# Tuning a minibinder against the bleomycin resistance protein

The target was the bleomycin resistance protein from Pseudomonadota.

Target sequence: MEHAAPLHATIPVLASLDLDESAAFYSGRLGFTVASRTDDYLIATRDGCELHFWLCGERHIAENTSCYARGDVRALHAEFTQRGLVLPPPVERPWGMRELYVHDPHGNLLKFGEQILTP

Starting binder sequence: SSAGLSDAEWRAERREIYREFARSLRASGEPVSDREVTEQLLAFIEQQIEESDDREDYERMYRFVLKEYYYQ

Predicted starting complex, target first:
Amino acid sequence: MEHAAPLHATIPVLASLDLDESAAFYSGRLGFTVASRTDDYLIATRDGCELHFWLCGERHIAENTSCYARGDVRALHAEFTQRGLVLPPPVERPWGMRELYVHDPHGNLLKFGEQILTP
Amino acid sequence: SSAGLSDAEWRAERREIYREFARSLRASGEPVSDREVTEQLLAFIEQQIEESDDREDYERMYRFVLKEYYYQ
Repeated sequence: MEHAAPLHATIPVLASLDLDESAAFYSGRLGFTVASRTDDYLIATRDGCELHFWLCGERHIAENTSCYARGDVRALHAEFTQRGLVLPPPVERPWGMRELYVHDPHGNLLKFGEQILTP
Repeated sequence: SSAGLSDAEWRAERREIYREFARSLRASGEPVSDREVTEQLLAFIEQQIEESDDREDYERMYRFVLKEYYYQ
């Protein structure tokens, strides 16, 4: 069914306790590029994907914020490890996804997933 | 790289790495014991010793994790 006014994208908005710390982590460890950095907002991009960060004073908000990204999970694990992260290997979930879980310095949870193709 | 860190600072950073490794391992929601966390981190470190330019730092980390978490 075609919509008269289709959505074009959805963009996760994560909570940051320190935008410079977030910028350093996402660019240095996760390979994002900082596209915009103001006094209270940060935008990071990678591979046509976009993440936003608002400056937050409450750690529990970041610790309860998450997002899900699709990608080559084994390759992402190898890359993030090469960039210095110490991460367990991806896990295979009962519903057919291989997943990798990364917490940023403020507790935001990034879930990375790919569909397992079974012969 | 841990260049320039005091021994106390180095140990503090390694405790933080342990905590984040445990958080990532448990993020699936499956129960994972402290012993299993420690064993999996030791396995990761062993792989890095074989593959990394920072072999000596990873060997030091291996001994630290054994003493701090495994033999407790």

All structures and outcomes here were computed by a predictive model rather than measured, so real binding may differ.

## Trial 1: S28M

With S28M, predicted affinity decreased. The binder's loop residue S28 had rested against target Y101 and hydrogen-bonded through its backbone to target R93. Methionine kept both contacts and also reached target P88, V91 and L100. However, binder S24 lost its hydrogen bond to the target Y101 backbone, and binder E30 lost its salt bridge to target R93. These polar losses may have outweighed the extra packing. The starting design was kept.

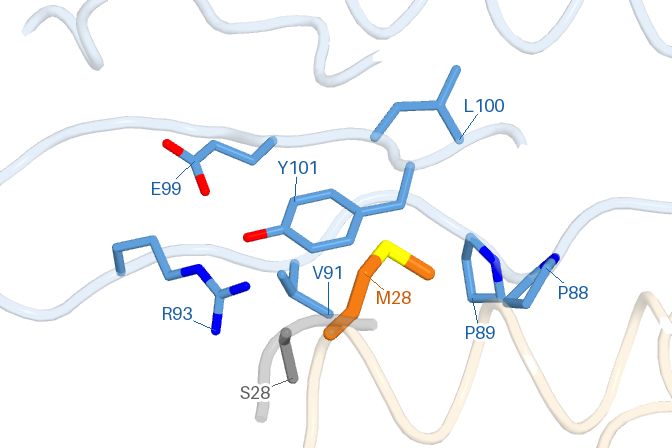
S28M with target P88, P89, V91, R93, E99, L100 and Y101, showing the old side chain in gray, the new one in orange and target residues in blue. These views use one predicted model apiece and draw its polar contacts as dashes; only those that persist from model to model count as bonds in the text.

## Trial 2: Y58W/L66E

Y58W/L66E made the modelled interaction stronger. Neither of these positions in the binder's third helix had been in steady contact with the target. W58 now leaned on target V86, while E66 made no lasting contact. The larger indole ring plausibly helped bury the hydrophobic valine, although this trial could not separate the two substitutions. Both were carried forward in the best design so far.

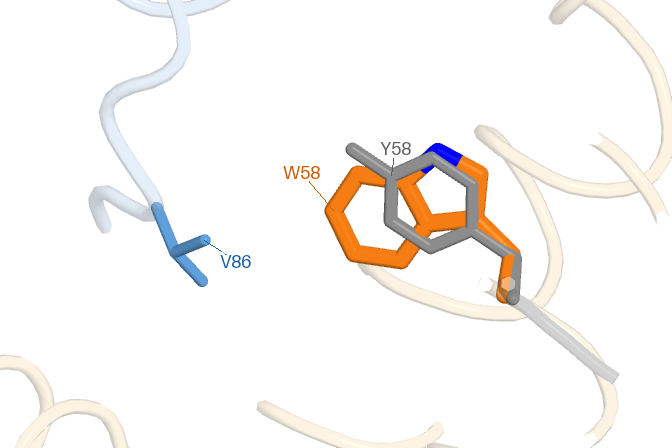
Y58W beside target V86.

## Trial 3: W58V

W58V greatly reduced predicted binding. Valine did not maintain the contact that tryptophan had made with target V86. As the only substitution, it showed that position 58 mattered, and suggested that a hydrophobic side chain there also needed enough reach. W58 stayed.

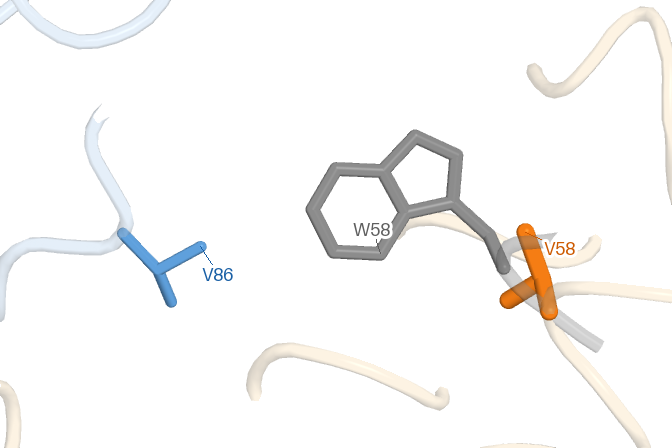
W58V with target V86.

## Trial 4: I17L/R23L

I17L/R23L, in the binder's first helix, was predicted to destabilize the complex. I17 had packed against target V86, but leucine, which branches farther from the backbone, lost that contact. R23 had lain against target H103, which the shorter L23 only grazed. Either loss could have been responsible, and neither substitution was kept.

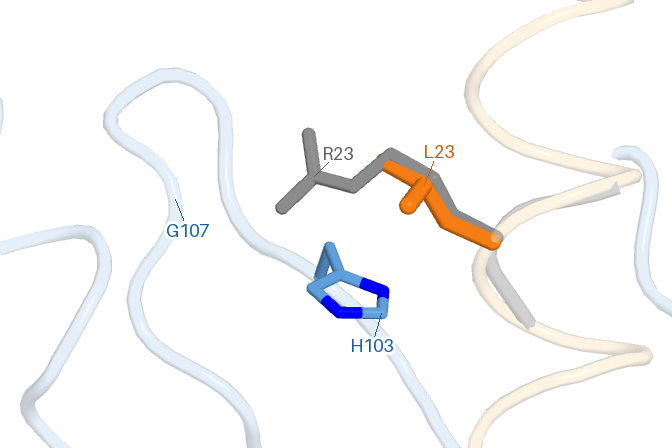
R23L near target H103 and G107.

## Trial 5: S24M

After S24M, the modelled interaction got weaker. Serine, in the binder's first helix, had touched target P88 and hydrogen-bonded to the backbone of target Y101. Methionine spread across target L87, P88, Y101, V102 and H103 but made no hydrogen bond. Broader packing apparently could not make up for depriving the target backbone of a polar partner, and the substitution was dropped.

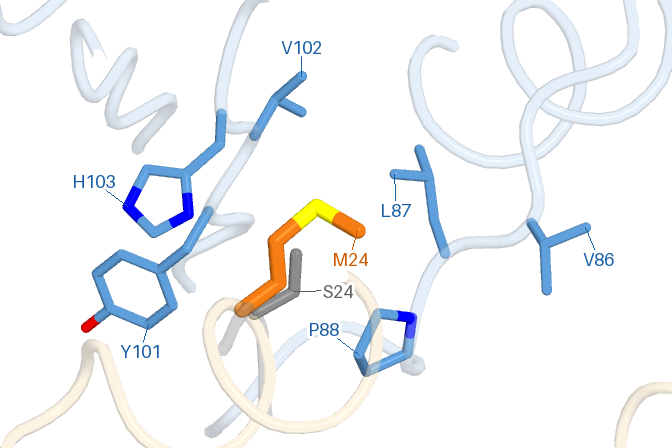
S24M among target V86, L87, P88, Y101, V102 and H103.

## Trial 6: L25R/F44Y

With L25R/F44Y, predicted affinity decreased sharply. In the binder's first helix, R25 still touched target P88, as leucine had, but brought a charge to a nonpolar contact. In its second helix, F44 had met target T81 and V86, whereas Y44 kept only V86. The charge, the added hydroxyl or both may have suited this largely hydrophobic patch poorly. The pair was discarded.

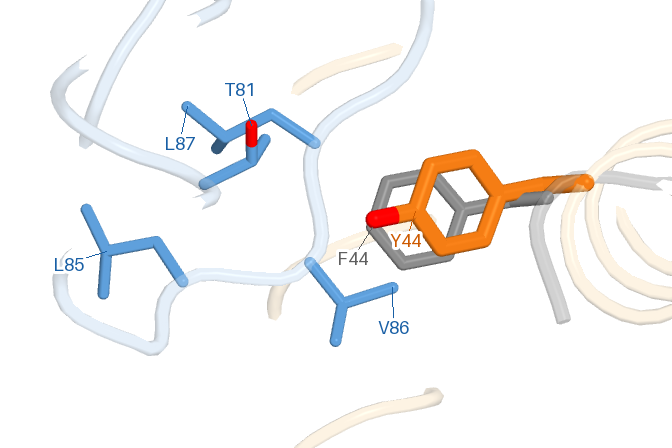
F44Y with target T81, L85, V86 and L87.

## Trial 7: Y71R

Y71R left predicted binding essentially unchanged. The position lay in a loop at the binder's C-terminal end, where neither the aromatic ring nor the charged side chain engaged the target consistently. Y71 was retained.

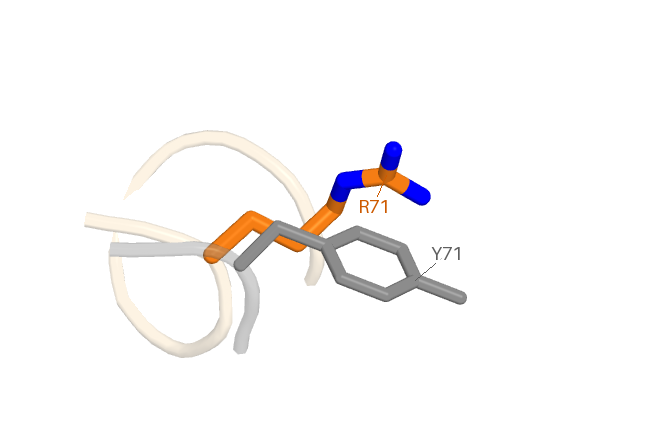
Y71R, with no target residue close enough to draw.

## Trial 8: S24N

S24N was predicted to stabilize the complex. Serine had touched target P88 and bonded to the target Y101 backbone. Asparagine packed against target L87, P88, Y101 and V102, and replaced the old hydrogen bond with bonds to both the backbone and side chain of target H103. Its amide seemed to offer what methionine could not: wider packing together with hydrogen bonding. N24 joined W58 and E66 in the best design so far.

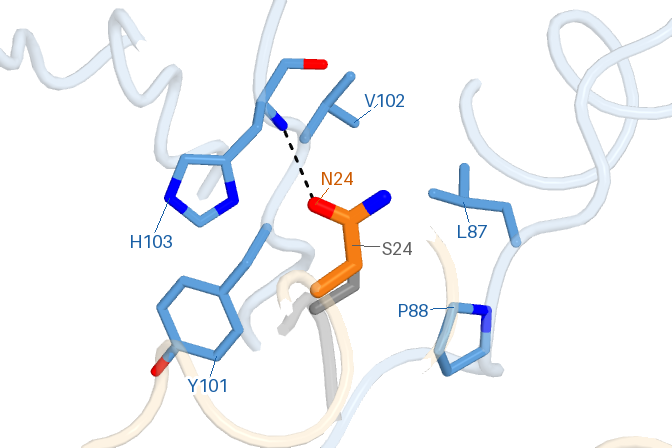
S24N among target L87, P88, Y101, V102 and H103.

## Trial 9: A8P

With A8P, predicted affinity stayed about level. Neither residue made lasting contact with the target. Proline often disrupts helices, but may have been tolerated because this position came early in the binder's first helix. It was not carried forward.

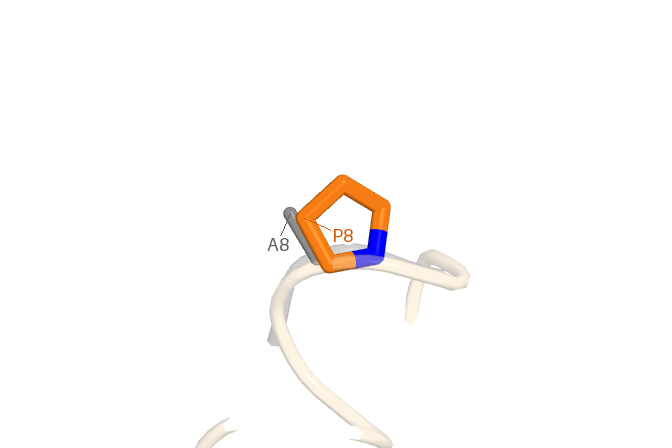
A8P, with no target residue near enough to show.

## Trial 10: I17R/L25S

I17R/L25S made the modelled interaction much weaker. Arginine gave up isoleucine's contact with target V86, while serine, like leucine before it, touched target P88. Elsewhere, binder N24 lost target L87 and binder W58 lost target V86, although binder E30 gained packing against target R93. Replacing two hydrophobic side chains with polar ones probably loosened the fit beyond the substituted positions. Neither was kept.

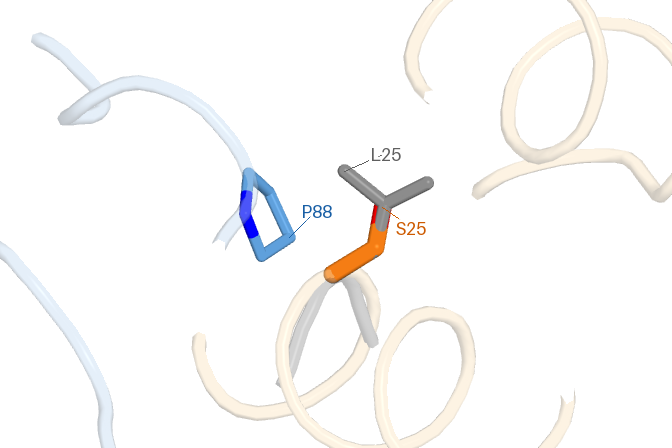
L25S beside target P88.

## Trial 11: R63E

R63E had little effect on predicted binding. It reversed a charge in the binder's third helix, but neither side chain had a steady partner on the target, which probably explained the tolerance. The best design so far kept R63.

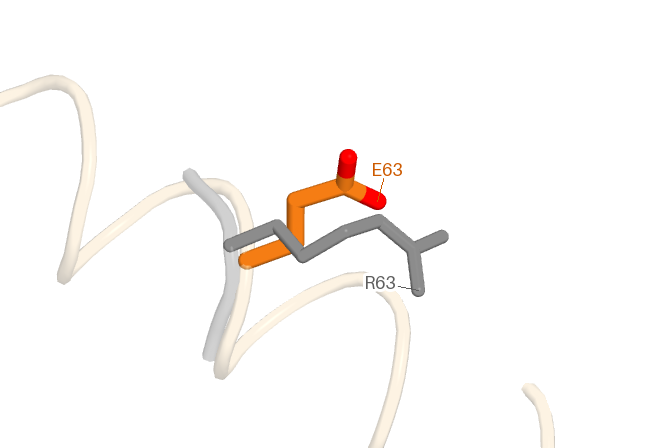
R63E, with no target residue within drawing range.

## Trial 12: Q40H/W58R

Q40H/W58R caused a large decrease in predicted affinity. Q40, in the binder's second helix, had only brushed target P89, while binder W58 had covered target V86. The variant could not be placed reliably on the target, so its contacts were unknown. Given trial 3, losing tryptophan was the likelier cause, though histidine may have contributed. Both substitutions were dropped.

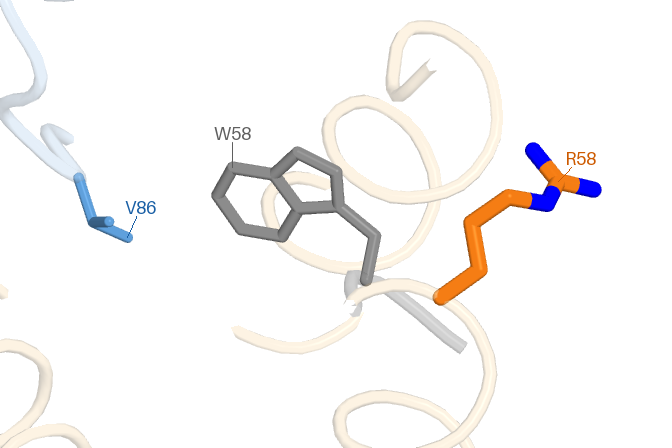
W58R near target V86, with the variant laid onto the earlier design's pose.

## Trial 13: A8P/R63E

With A8P/R63E, the modelled interaction was about as strong as before. Neither position held on to the target before or after substitution. Each substitution had been neutral alone, and combining them revealed no hidden benefit, so the pair was not adopted.

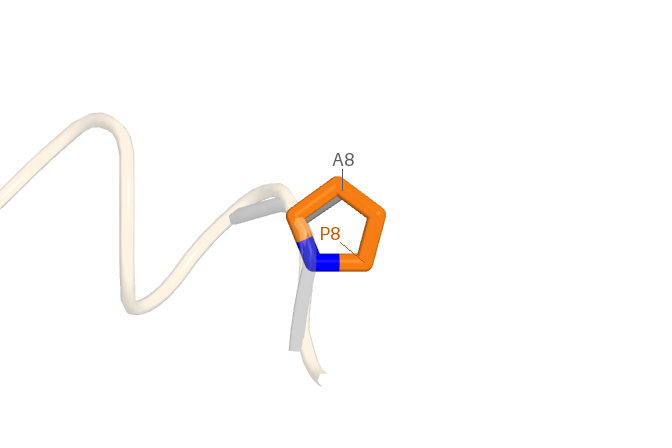
A8P, with no target residue close enough to appear.

## Trial 14: A12E/Y70L

A12E/Y70L was predicted to leave the stability of the complex much the same. These positions, in the binder's first and third helices respectively, formed no persistent target contacts with either their old or new side chains. The best design so far stood.

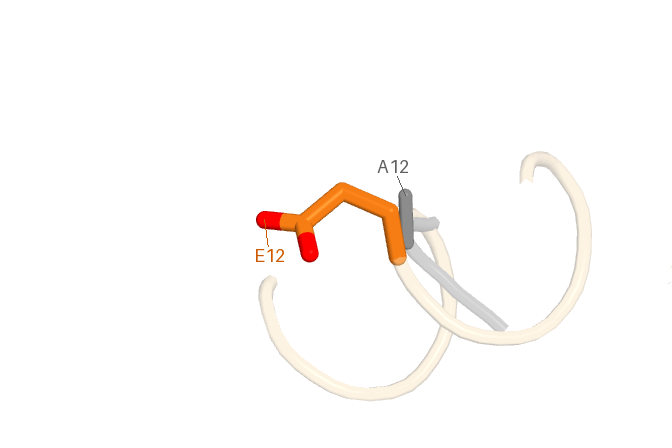
A12E, with no target residue near enough to draw.

## Trial 15: A12E

A12E alone left predicted affinity roughly unchanged. Like alanine, glutamate found no steady partner on the target. This made it unlikely that the previous trial had concealed a gain at one position and a loss at the other. A12 stayed.

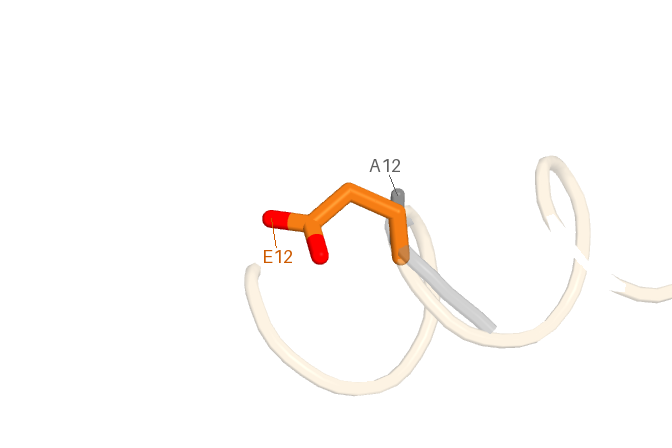
A12E, with the target's residues too distant to show.

## Trial 16: E30P/F44I

Under E30P/F44I, predicted binding was reduced. In the binder's loop, proline could not form glutamate's salt bridge and scarcely reached target R93. I44 traded phenylalanine's packing against target T81 and V86 for glancing contact with target V86, L87 and P88. Binder N24, A27 and W58 also lost their respective contacts with target L87, L109 and V86. Removing the charge, the ring or both may have shifted how the binder sat. The pair was set aside.

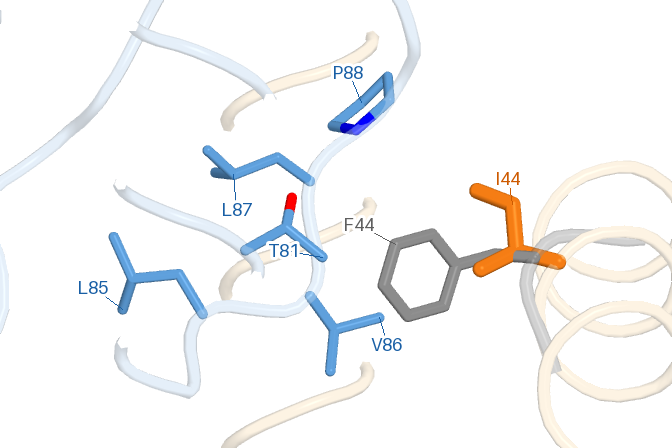
F44I with target T81, L85, V86, L87 and P88.

## Trial 17: F21L/N24K

F21L/N24K was predicted to destabilize the complex severely. F21, in the binder's first helix, had spanned target V86, L87 and P88, while binder N24 had hydrogen-bonded to target H103. No dependable binding arrangement emerged, so new contacts could not explain the result. Leucine offers less surface than phenylalanine, and lysine cannot reproduce an amide's paired donor and acceptor, so either could have been costly. Neither was retained.

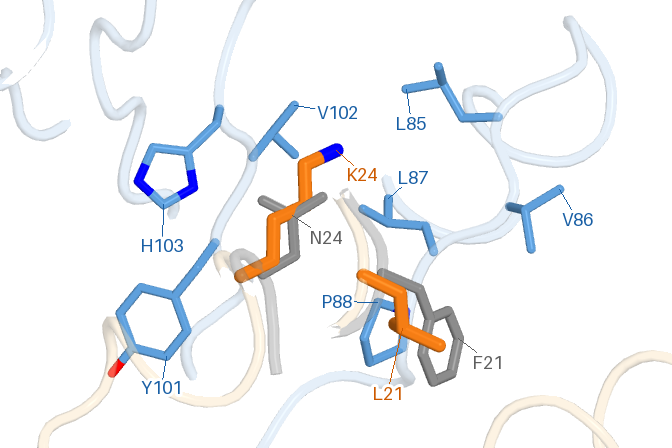
F21L/N24K laid onto the earlier design's pose, with target L85, V86, L87, P88, Y101, V102 and H103.

## Trial 18: F21Q/R23L

After F21Q/R23L, the modelled interaction got far weaker. The pair removed the ring that had lain across target V86, L87 and P88 and the arginine beside target H103, and the variant's placement was too uncertain to assign contacts. R23L had been part of a milder loss in trial 4, which cast suspicion on the polar glutamine, but F21 was never substituted alone. The pair was rejected.

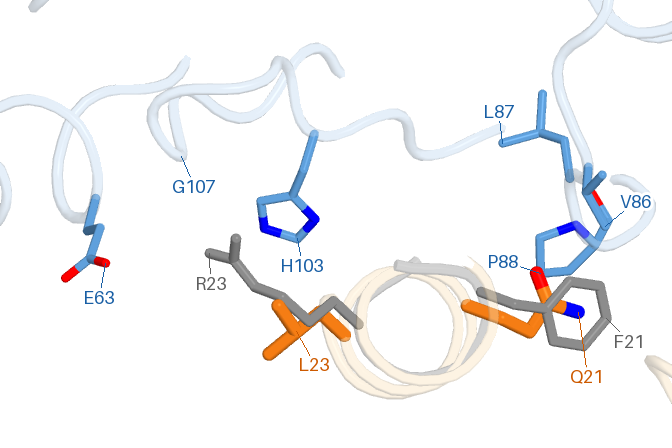
F21Q/R23L laid onto the earlier design's pose, with target E63, V86, L87, P88, H103 and G107.

## Trial 19: I17T/M61F

With I17T/M61F, predicted binding was about the same. Threonine preserved isoleucine's contact with target V86, while position 61, in the binder's third helix, had no steady contact as either residue. Threonine and isoleucine both branch at the beta carbon, unlike leucine and arginine, which had lost the contact. Shape may therefore have mattered at position 17. The pair was not carried forward.

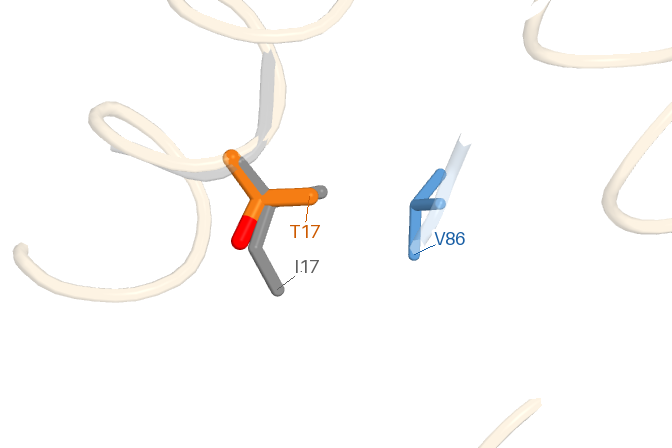
I17T beside target V86.

## The final design

The best design overall carried S24N/Y58W/L66E. Its predicted affinity was far higher than that of the starting design, and its interface was modelled with confidence.

Final binder sequence: SSAGLSDAEWRAERREIYREFARNLRASGEPVSDREVTEQLLAFIEQQIEESDDREDWERMYRFVEKEYYYQ

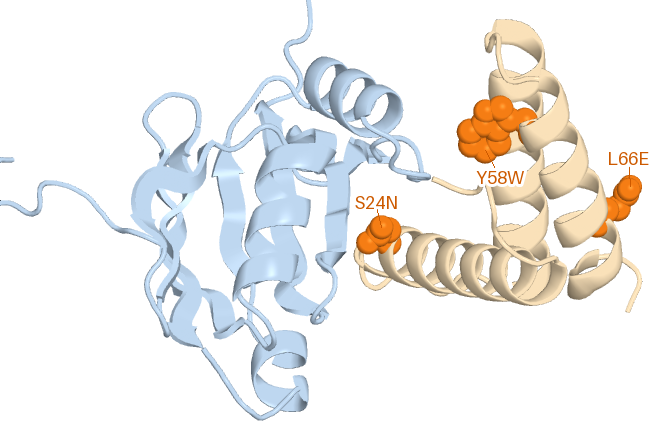
The whole final complex, with the target in pale blue, the binder in pale orange and the side chains that differ from the start as orange spheres.

## What this target wants from a binder

The predictions favored hydrophobic cover over target V86, L87 and P88. Binder F21 spanned that stretch, L25 met target P88, and I17, F44 and W58 gathered around target V86. The clearest evidence was for a large aromatic side chain at binder position 58. Support for phenylalanine at 21 and 44, leucine at 25 and a beta-branched residue at 17 came only from paired substitutions.

Beside this patch, the predictions favored a compact amide at binder position 24, able to pack while hydrogen-bonding to target H103. Serine was preferred to methionine at binder position 28, against target Y101. The best design also kept binder R23 against target H103, binder A27 against target Y101 and L109, and the acidic binder E30 paired with target R93.

Substitutions at binder positions 8, 12, 61, 63, 70 and 71, which lacked steady target contacts, brought no evident predicted gain. The moves to avoid, as modelled, were trading hydrogen bonds for bulk, shrinking the interface's aromatic side chains and bringing charge onto the hydrophobic patch.